The target is an ATP-binding protein from Nitrospirota.

Target sequence: MKETLLEIPSHPKYLSVVRSVIKKLCEIFNVEDSITEDLKLAVDEACTNIIRHAYRDDFTRKISIRLRVSRRRFQAIIEDDGEQTPEQALRGRDLDDVRPGGLGMHFIKKTFDEVRYERHKDINRLTLSREL

Starting nanobody, numbered sequentially along the chain: EVQLQESGGGLVQAGGSLRLSCAASGSTSKIYISGWYRQAPGKQREVVAVIMGSSFTFYVDSVKGRFTISRDNAKNTVYLQMNSLKPEDTAVYYCNVYDLDLGYTEEWGKGTLVTVSS

Backbone model:
């Protein structure tokens, strides 16, 4: 499967670039519009979590995003060299959290069939996969 | 900056219904996540319902089957239909939204008061 590699600065304004690439790749493979919008939002939420939590709003860092798209599958592999995500955050925040961001991981898990988080040395890797 | 205006609250008898509205105005480009929250006297604000993306919804257990969140993207408005209201639902209700360019709005509005009498 061919892949598209992006490296963006860890600032929210560059997430629109990632969303545009996802949109275009999904168009190439004729992915349904509603699925495409959910994929864009889920990857956006994953990157936002990295910026806010792994990098603690340090906008001088980098996020690596590998996108593999075909007619039958979507995969995003997202890497950072920030702080490791705590186990509680991987399950999602407490549902009585007053901020909407506490539900982002739940949305990611709803959107993807596989959500895998790994830490090796200083690199965090989030792998998001779903059948289309 | 996104500005939020909650409305639709009021005094209602137990078992009654209310429909809350939250108008999002300002320079928002696209709102993908919207939620309703409530704060009862002496308690912390809690999530009530959230709508994310195309069809994902979440409800706190105490309101499942009674409340329905919905969104009208053309009007940038989020709704909460509240049926079979109970005195325990008495609270100030707030909305909040996620703007794709600006992130989550950190400032809360004034909210709208819902009072459910026995």

All structures and binding outcomes described here are computational predictions rather than measurements.

## Candidate 1: V50W

V50W, in the binder's CDR2, is predicted to be harmless. Like valine, tryptophan rests against the target's Leu103, so the larger side chain finds no new partner. Elsewhere, some packing is gained, while the binder's Lys30 loses a salt bridge to the target's Glu37. These changes may offset one another, and Val50 stays.

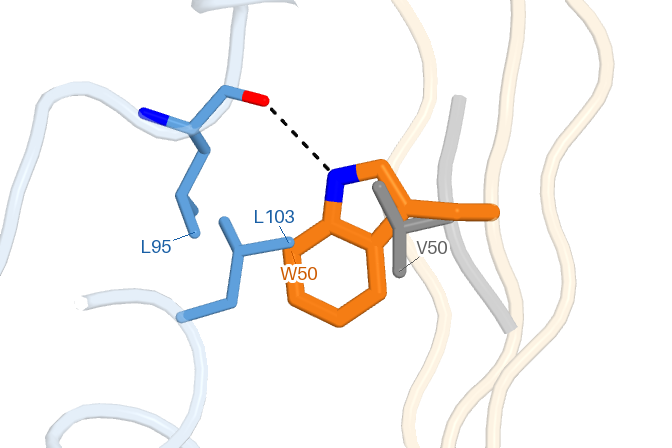
V50W beside the target's Leu95 and Leu103, with the old side chain in gray, the new one in orange and target residues in blue. These views use one predicted model apiece and draw its polar contacts as dashes; some don't hold up in repeat predictions, and the text doesn't count them.

## Candidate 2: G53Q

G53Q ranks far worse. The binder's Gly53, in CDR2, only grazes the target's Asp38, Leu41 and Phe107, and with glutamine there the complex cannot be modelled reliably. Glycine probably lets the loop approach a helical surface that leaves little room for a side chain, so its sparse contacts need not signal a cavity to fill.

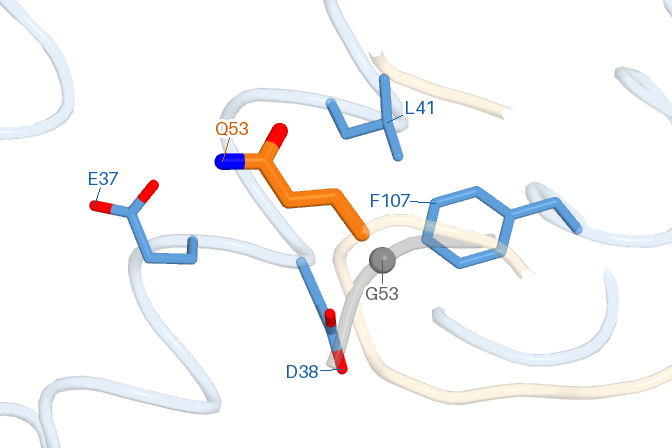
G53Q laid onto the earlier pose, near the target's Glu37, Asp38, Leu41 and Phe107.

## Candidate 3: Y104Q

Y104Q, in CDR3, gives a predicted gain and becomes the current lead. The binder's Tyr104 hydrogen-bonds to the target's Glu45 and lies against its Gly101, whereas glutamine makes no persistent contact. The binder's Leu100 gains packing against the target's Leu41, but its Tyr98 loses a hydrogen bond to the target's Asp44. These contacts do not readily explain the improvement.

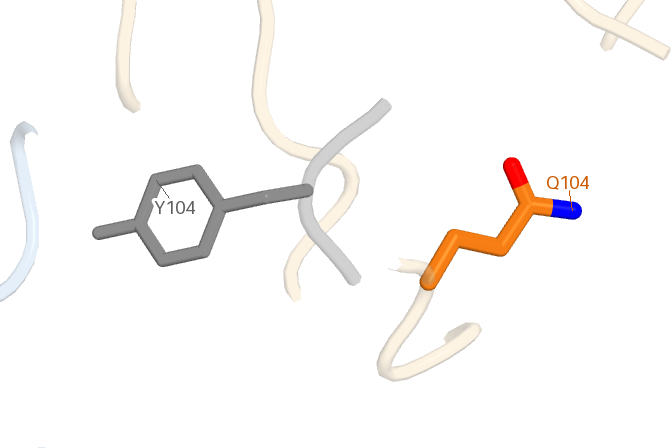
Y104Q, with the old binder laid onto the new pose and no target residue close enough to draw.

## Candidate 4: S54N + L100I

S54N + L100I is predicted to be harmful and is dropped. In CDR2, Asn54 keeps serine's backbone and side-chain hydrogen bonds to the target's Asp38. In CDR3, Ile100 meets the same target residues as leucine: Arg19, Leu41 and Asp44. The binder nevertheless repositions, trading several contacts and losing the hydrogen bond from its Tyr32 to the target's Glu37. Altered side-chain shape may be responsible, though neither substitution can be singled out.

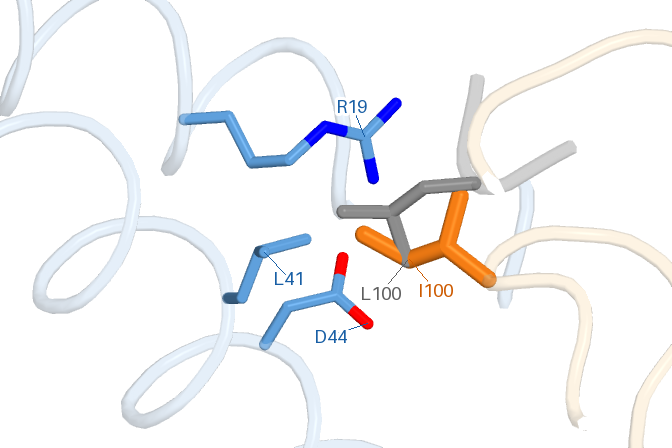
L100I among the target's Arg19, Leu41 and Asp44.

## Candidate 5: S54T

With S54T alone, the ranking is essentially unchanged. Threonine retains a hydroxyl group and the hydrogen bonds to the target's Asp38, and adds packing against that residue and the target's Ser34. The extra methyl group appears to fit without a clear benefit, so the current lead keeps serine.

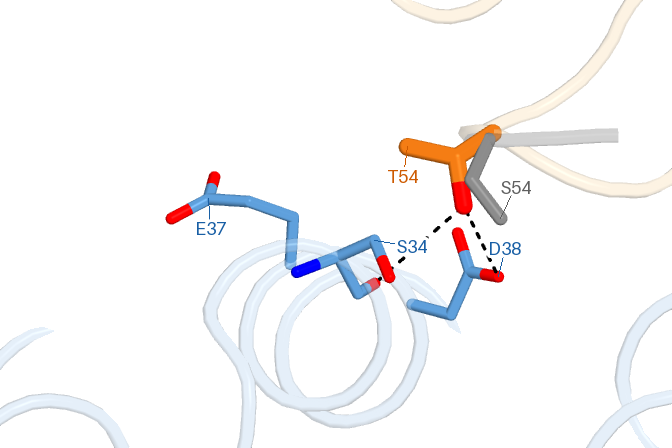
S54T next to the target's Ser34, Glu37 and Asp38.

## Candidate 6: F56Y + L100D

F56Y + L100D brings a predicted loss and is not retained. Tyr56, in CDR2, preserves phenylalanine's contacts with the target's His106, Phe107 and Lys110. Asp100 forms a salt bridge with the target's Arg19 but gives up leucine's packing against Leu41 and Asp44, and the binder settles differently. A carboxylate may be poorly suited to a site beside a leucine and another acid, although the tyrosine hydroxyl could also contribute.

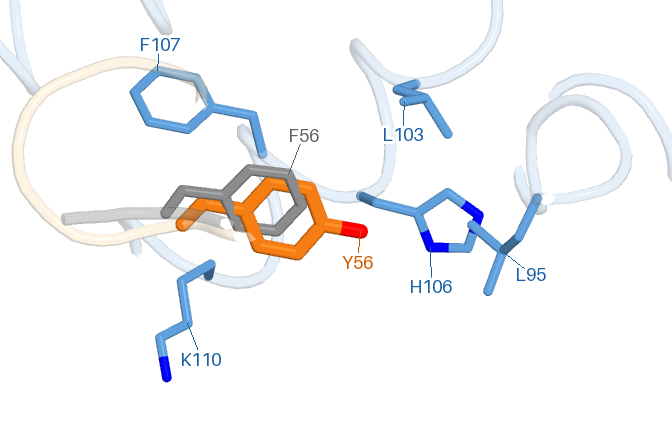
F56Y with the target's Leu95, Leu103, His106, Phe107 and Lys110.

## Candidate 7: G53E + F56K

G53E + F56K ranks far below the current lead. No dependable binding arrangement emerges, so new contacts cannot be assigned. Glutamate, like glutamine earlier, may crowd position 53, and it would also bring negative charge toward the target's Asp38. Lysine removes an aromatic ring and would place positive charge near the target's Lys110. Either could account for the result.

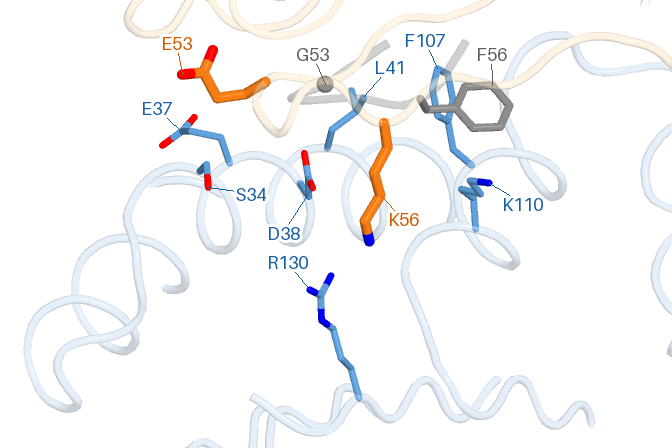
G53E + F56K near the target's Glu37, Asp38, Leu41, Phe107 and Lys110.

## Candidate 8: F56D

F56D produces a large predicted loss. The binder's Phe56 lies against the target's His106, Phe107 and Lys110, and replacing it with aspartate is enough to leave the docking uncertain. Although aspartate could in principle pair with Lys110, this helical patch seems to favor a broad nonpolar surface over a complementary charge.

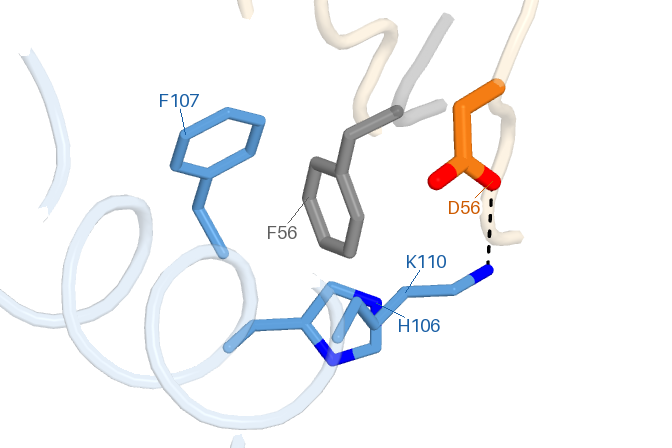
F56D beside the target's His106, Phe107 and Lys110.

## Candidate 9: D101L

D101L, in CDR3, is predicted to be neutral and is not adopted. The binder's Asp101 forms a salt bridge with the target's Arg19, while leucine instead touches the target's Leu41. As the binder adjusts, its Ile33 moves from Leu41 to the target's Leu103 and Phe107. The salt bridge thus appears replaceable, perhaps because nonpolar contacts compensate.

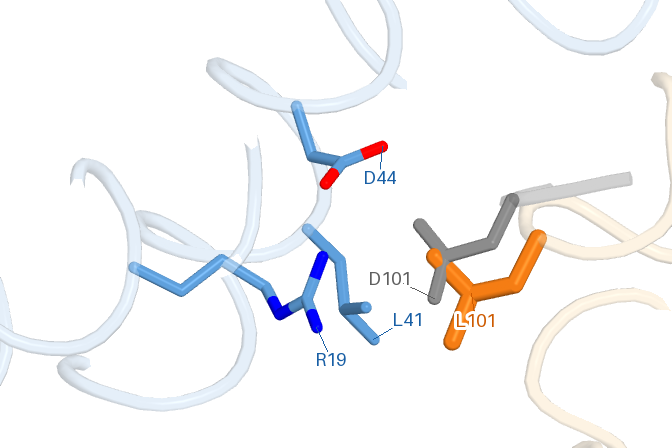
D101L, with the old binder laid onto the new pose, near the target's Arg19, Leu41 and Asp44.

## Candidate 10: F56S

F56S ranks worse than the current lead. Serine only brushes the target's Lys110 and no longer reaches His106 or Phe107. The binder also moves, separating its Phe58 from the target's Leu103 and bringing its Lys30 near the similarly charged Arg19 of the target. The ring at position 56 may therefore help to orient the binder as well as cover its own patch.

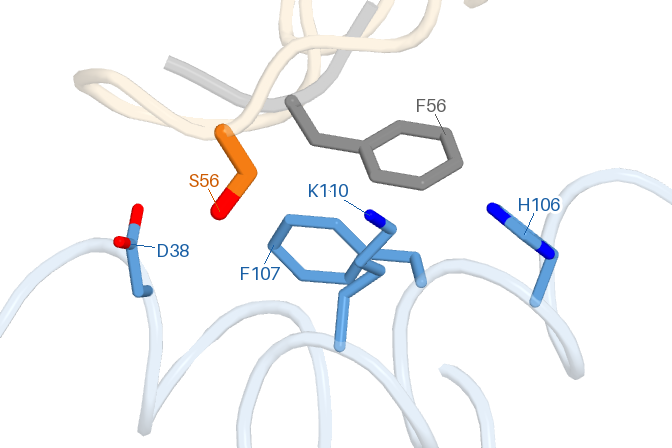
F56S with the target's Asp38, His106, Phe107 and Lys110.

## Candidate 11: S54H + F56M

A predicted loss follows S54H + F56M, and both are discarded. His54 touches the target's Ser34 and keeps the backbone hydrogen bond to Asp38, but the side-chain bond disappears. Met56 reaches the target's Phe107 and Lys110 but misses His106, suggesting that a flexible chain covers this surface less fully than a ring. Each position surrenders a contact, and their effects cannot be separated.

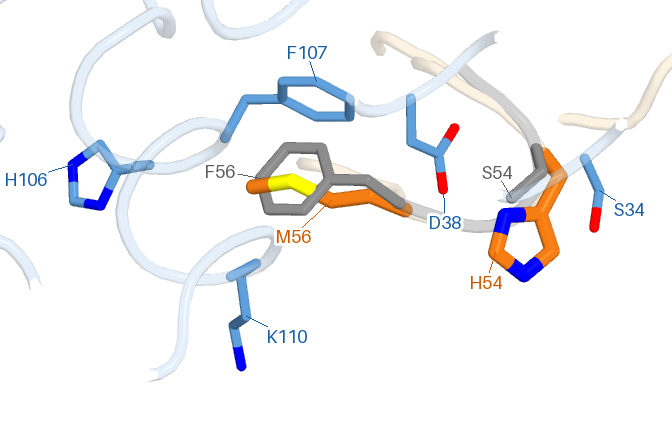
S54H + F56M against the target's Ser34, Asp38, His106, Phe107 and Lys110.

## Candidate 12: S34M + M52F

S34M + M52F is predicted to be very harmful. The binder's Ser34, in CDR1, has no stable target partner, while its Met52, in CDR2, sits among the target's Leu41, Leu103 and Phe107. The variant yields no trustworthy model of the complex. A rigid ring may fit this hydrophobic cluster less well than methionine, or the larger residue at position 34 may disturb the binder's loops.

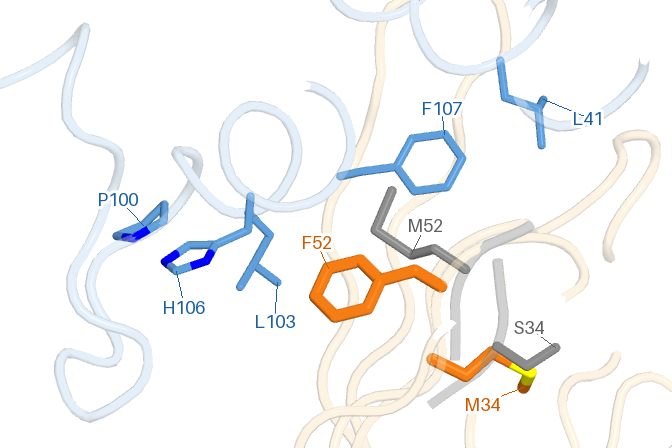
S34M + M52F near the target's Leu41, Pro100, Leu103, His106 and Phe107.

## Candidate 13: S55F + Y98R

S55F + Y98R ranks better and becomes the current lead, with Gln104 carried forward. Neither Ser55 in CDR2 nor Tyr98 in CDR3 has a consistent target contact beforehand. Phe55 now lies against the target's Asp38, Phe107, Lys110 and Thr111, extending the aromatic coverage beside the binder's Phe56, and Arg98 forms a salt bridge with the target's Glu45.

In the adjusted pose, the binder's Gln104 also hydrogen-bonds to the target's Asp44. Both the added packing and the charge pairing are plausible sources of the gain, but neither substitution is tested alone.

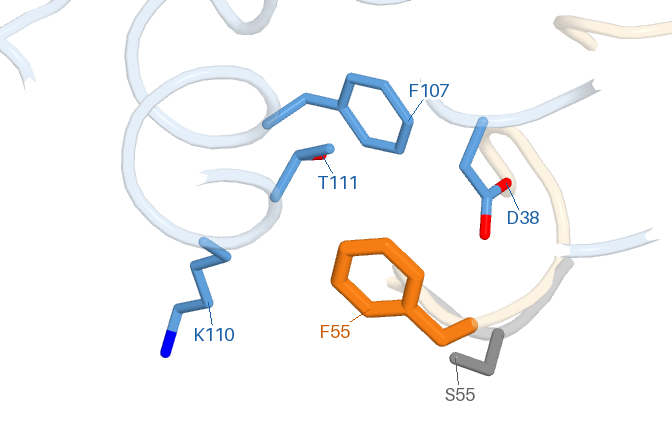
S55F among the target's Asp38, Phe107, Lys110 and Thr111.

## Candidate 14: S54T + T105K

S54T + T105K is predicted to be helpful, and both substitutions join the current lead. Thr54 again keeps the hydrogen bonds to the target's Asp38 while adding packing there and at Ser34. Position 105, in CDR3, makes no lasting target contact as either threonine or lysine, and the binder's Tyr32 loses touch with the target's Leu41. Because S54T was neutral in an earlier background, the gain could reflect an indirect effect of lysine or a better fit of threonine beside Phe55. The contacts do not settle the matter.

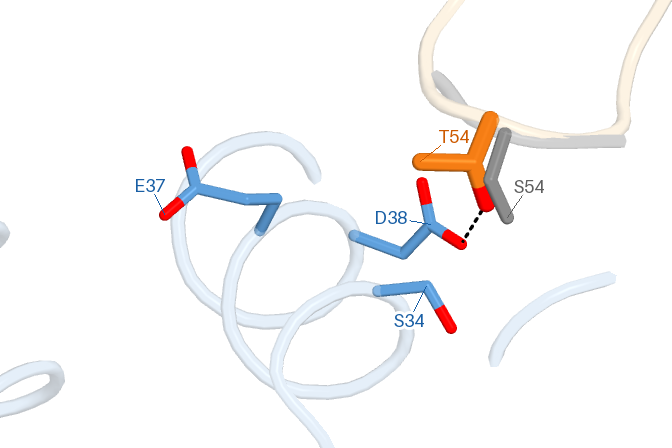
S54T alongside the target's Ser34, Glu37 and Asp38.

## Candidate 15: F56V

F56V ranks far worse, and Phe56 is retained. Valine makes a backbone hydrogen bond to the target's Lys110 but loses the ring's packing against His106, Phe107 and Lys110. Further away, the binder's framework residues Tyr37 and Val47 lose interactions with the target's loop at Pro100 and Val98. Hydrophobicity alone seems insufficient at position 56, even with Phe55 next door, and size and shape probably matter too.

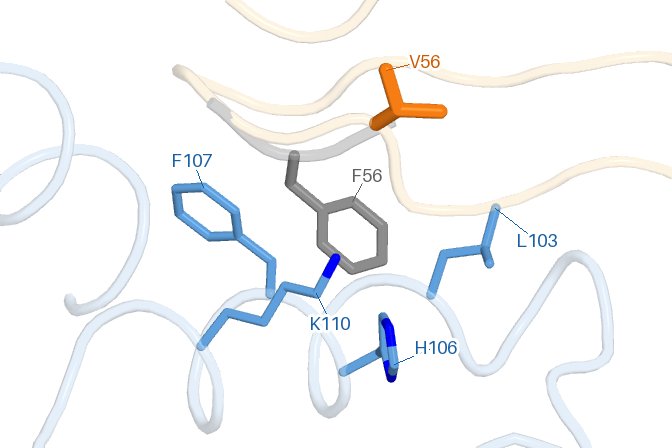
F56V near the target's Leu103, His106, Phe107 and Lys110.

## Candidate 16: F58V

F58V, in CDR2, is predicted to be harmless, and the current lead stands. The binder's Phe58 contacts the target's Leu95 and Leu103, whereas valine meets the target's Val98. The backbone hydrogen bond between the binder's Val47 and Val98 is lost, as is the contact of the binder's Phe55 with the target's Thr111. Position 58 may tolerate a smaller side chain because the neighboring target loop offers another nonpolar partner.

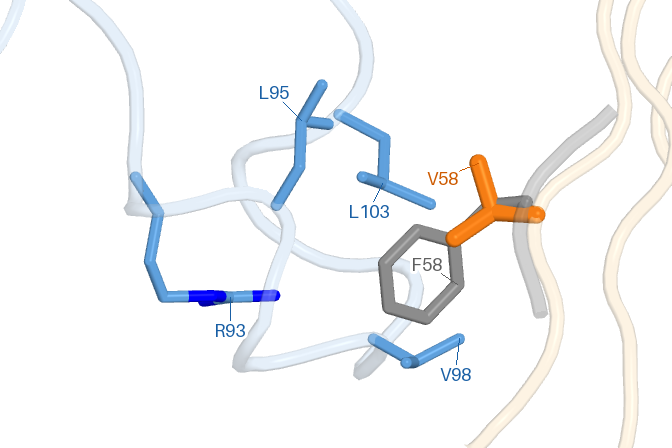
F58V with the target's Arg93, Leu95, Val98 and Leu103.

## What the predictions favor

The best design overall is candidate 14, which carries S54T + S55F + Y98R + Y104Q + T105K. It ranks far better than the starting nanobody, and its interface is predicted with confidence.

Final sequence: EVQLQESGGGLVQAGGSLRLSCAASGSTSKIYISGWYRQAPGKQREVVAVIMGTFFTFYVDSVKGRFTISRDNAKNTVYLQMNSLKPEDTAVYYCNVRDLDLGQKEEWGKGTLVTVSS

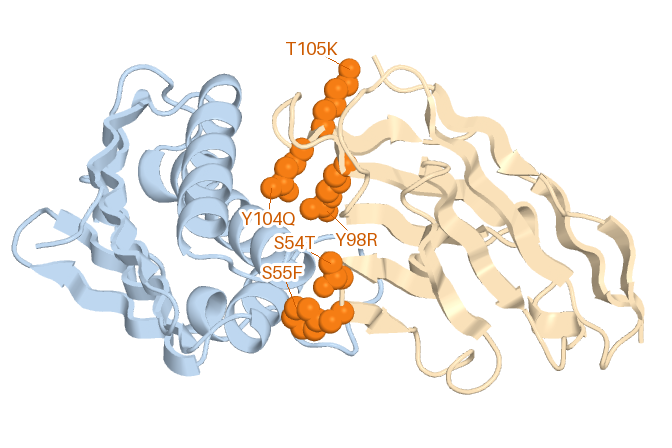
The final complex, with the target in pale blue, the binder in pale orange and side chains that differ from the start as orange spheres.

The predictions favor a largely nonpolar CDR2 against the target's Leu103 to Thr111 helix. The binder's Phe56 has the strongest support, since every variant replacing it ranks worse, including three single substitutions. Phe55 broadens that coverage, and Met52 lies beside the target's Leu103 and Phe107. Positions 50 and 58 accept the differently sized hydrophobic residues tried. Glycine is preferred at position 53, and serine or threonine at 54 maintains the hydrogen bonds to the target's Asp38. The framework's Tyr37 and Val47 hold the target loop at Pro100 and Val98.

CDR3 supplies a more polar edge. In the final model, the binder's Gln104 hydrogen-bonds to the target's Asp44, Glu45 and Thr48, and its Leu100 rests against the target's Arg19 and Leu41. The binder's Asp101 pairs with Arg19, though leucine is tolerated there. The role of its Arg98 is less certain, because it now sits near the target's positively charged Arg52 and no longer shows the Glu45 salt bridge.

The predictions argue most clearly against adding a long side chain at binder position 53 and against small or charged residues at 56. Enlarging positions 34 and 52 together is also disfavored, as are the paired substitutions that replace Leu100.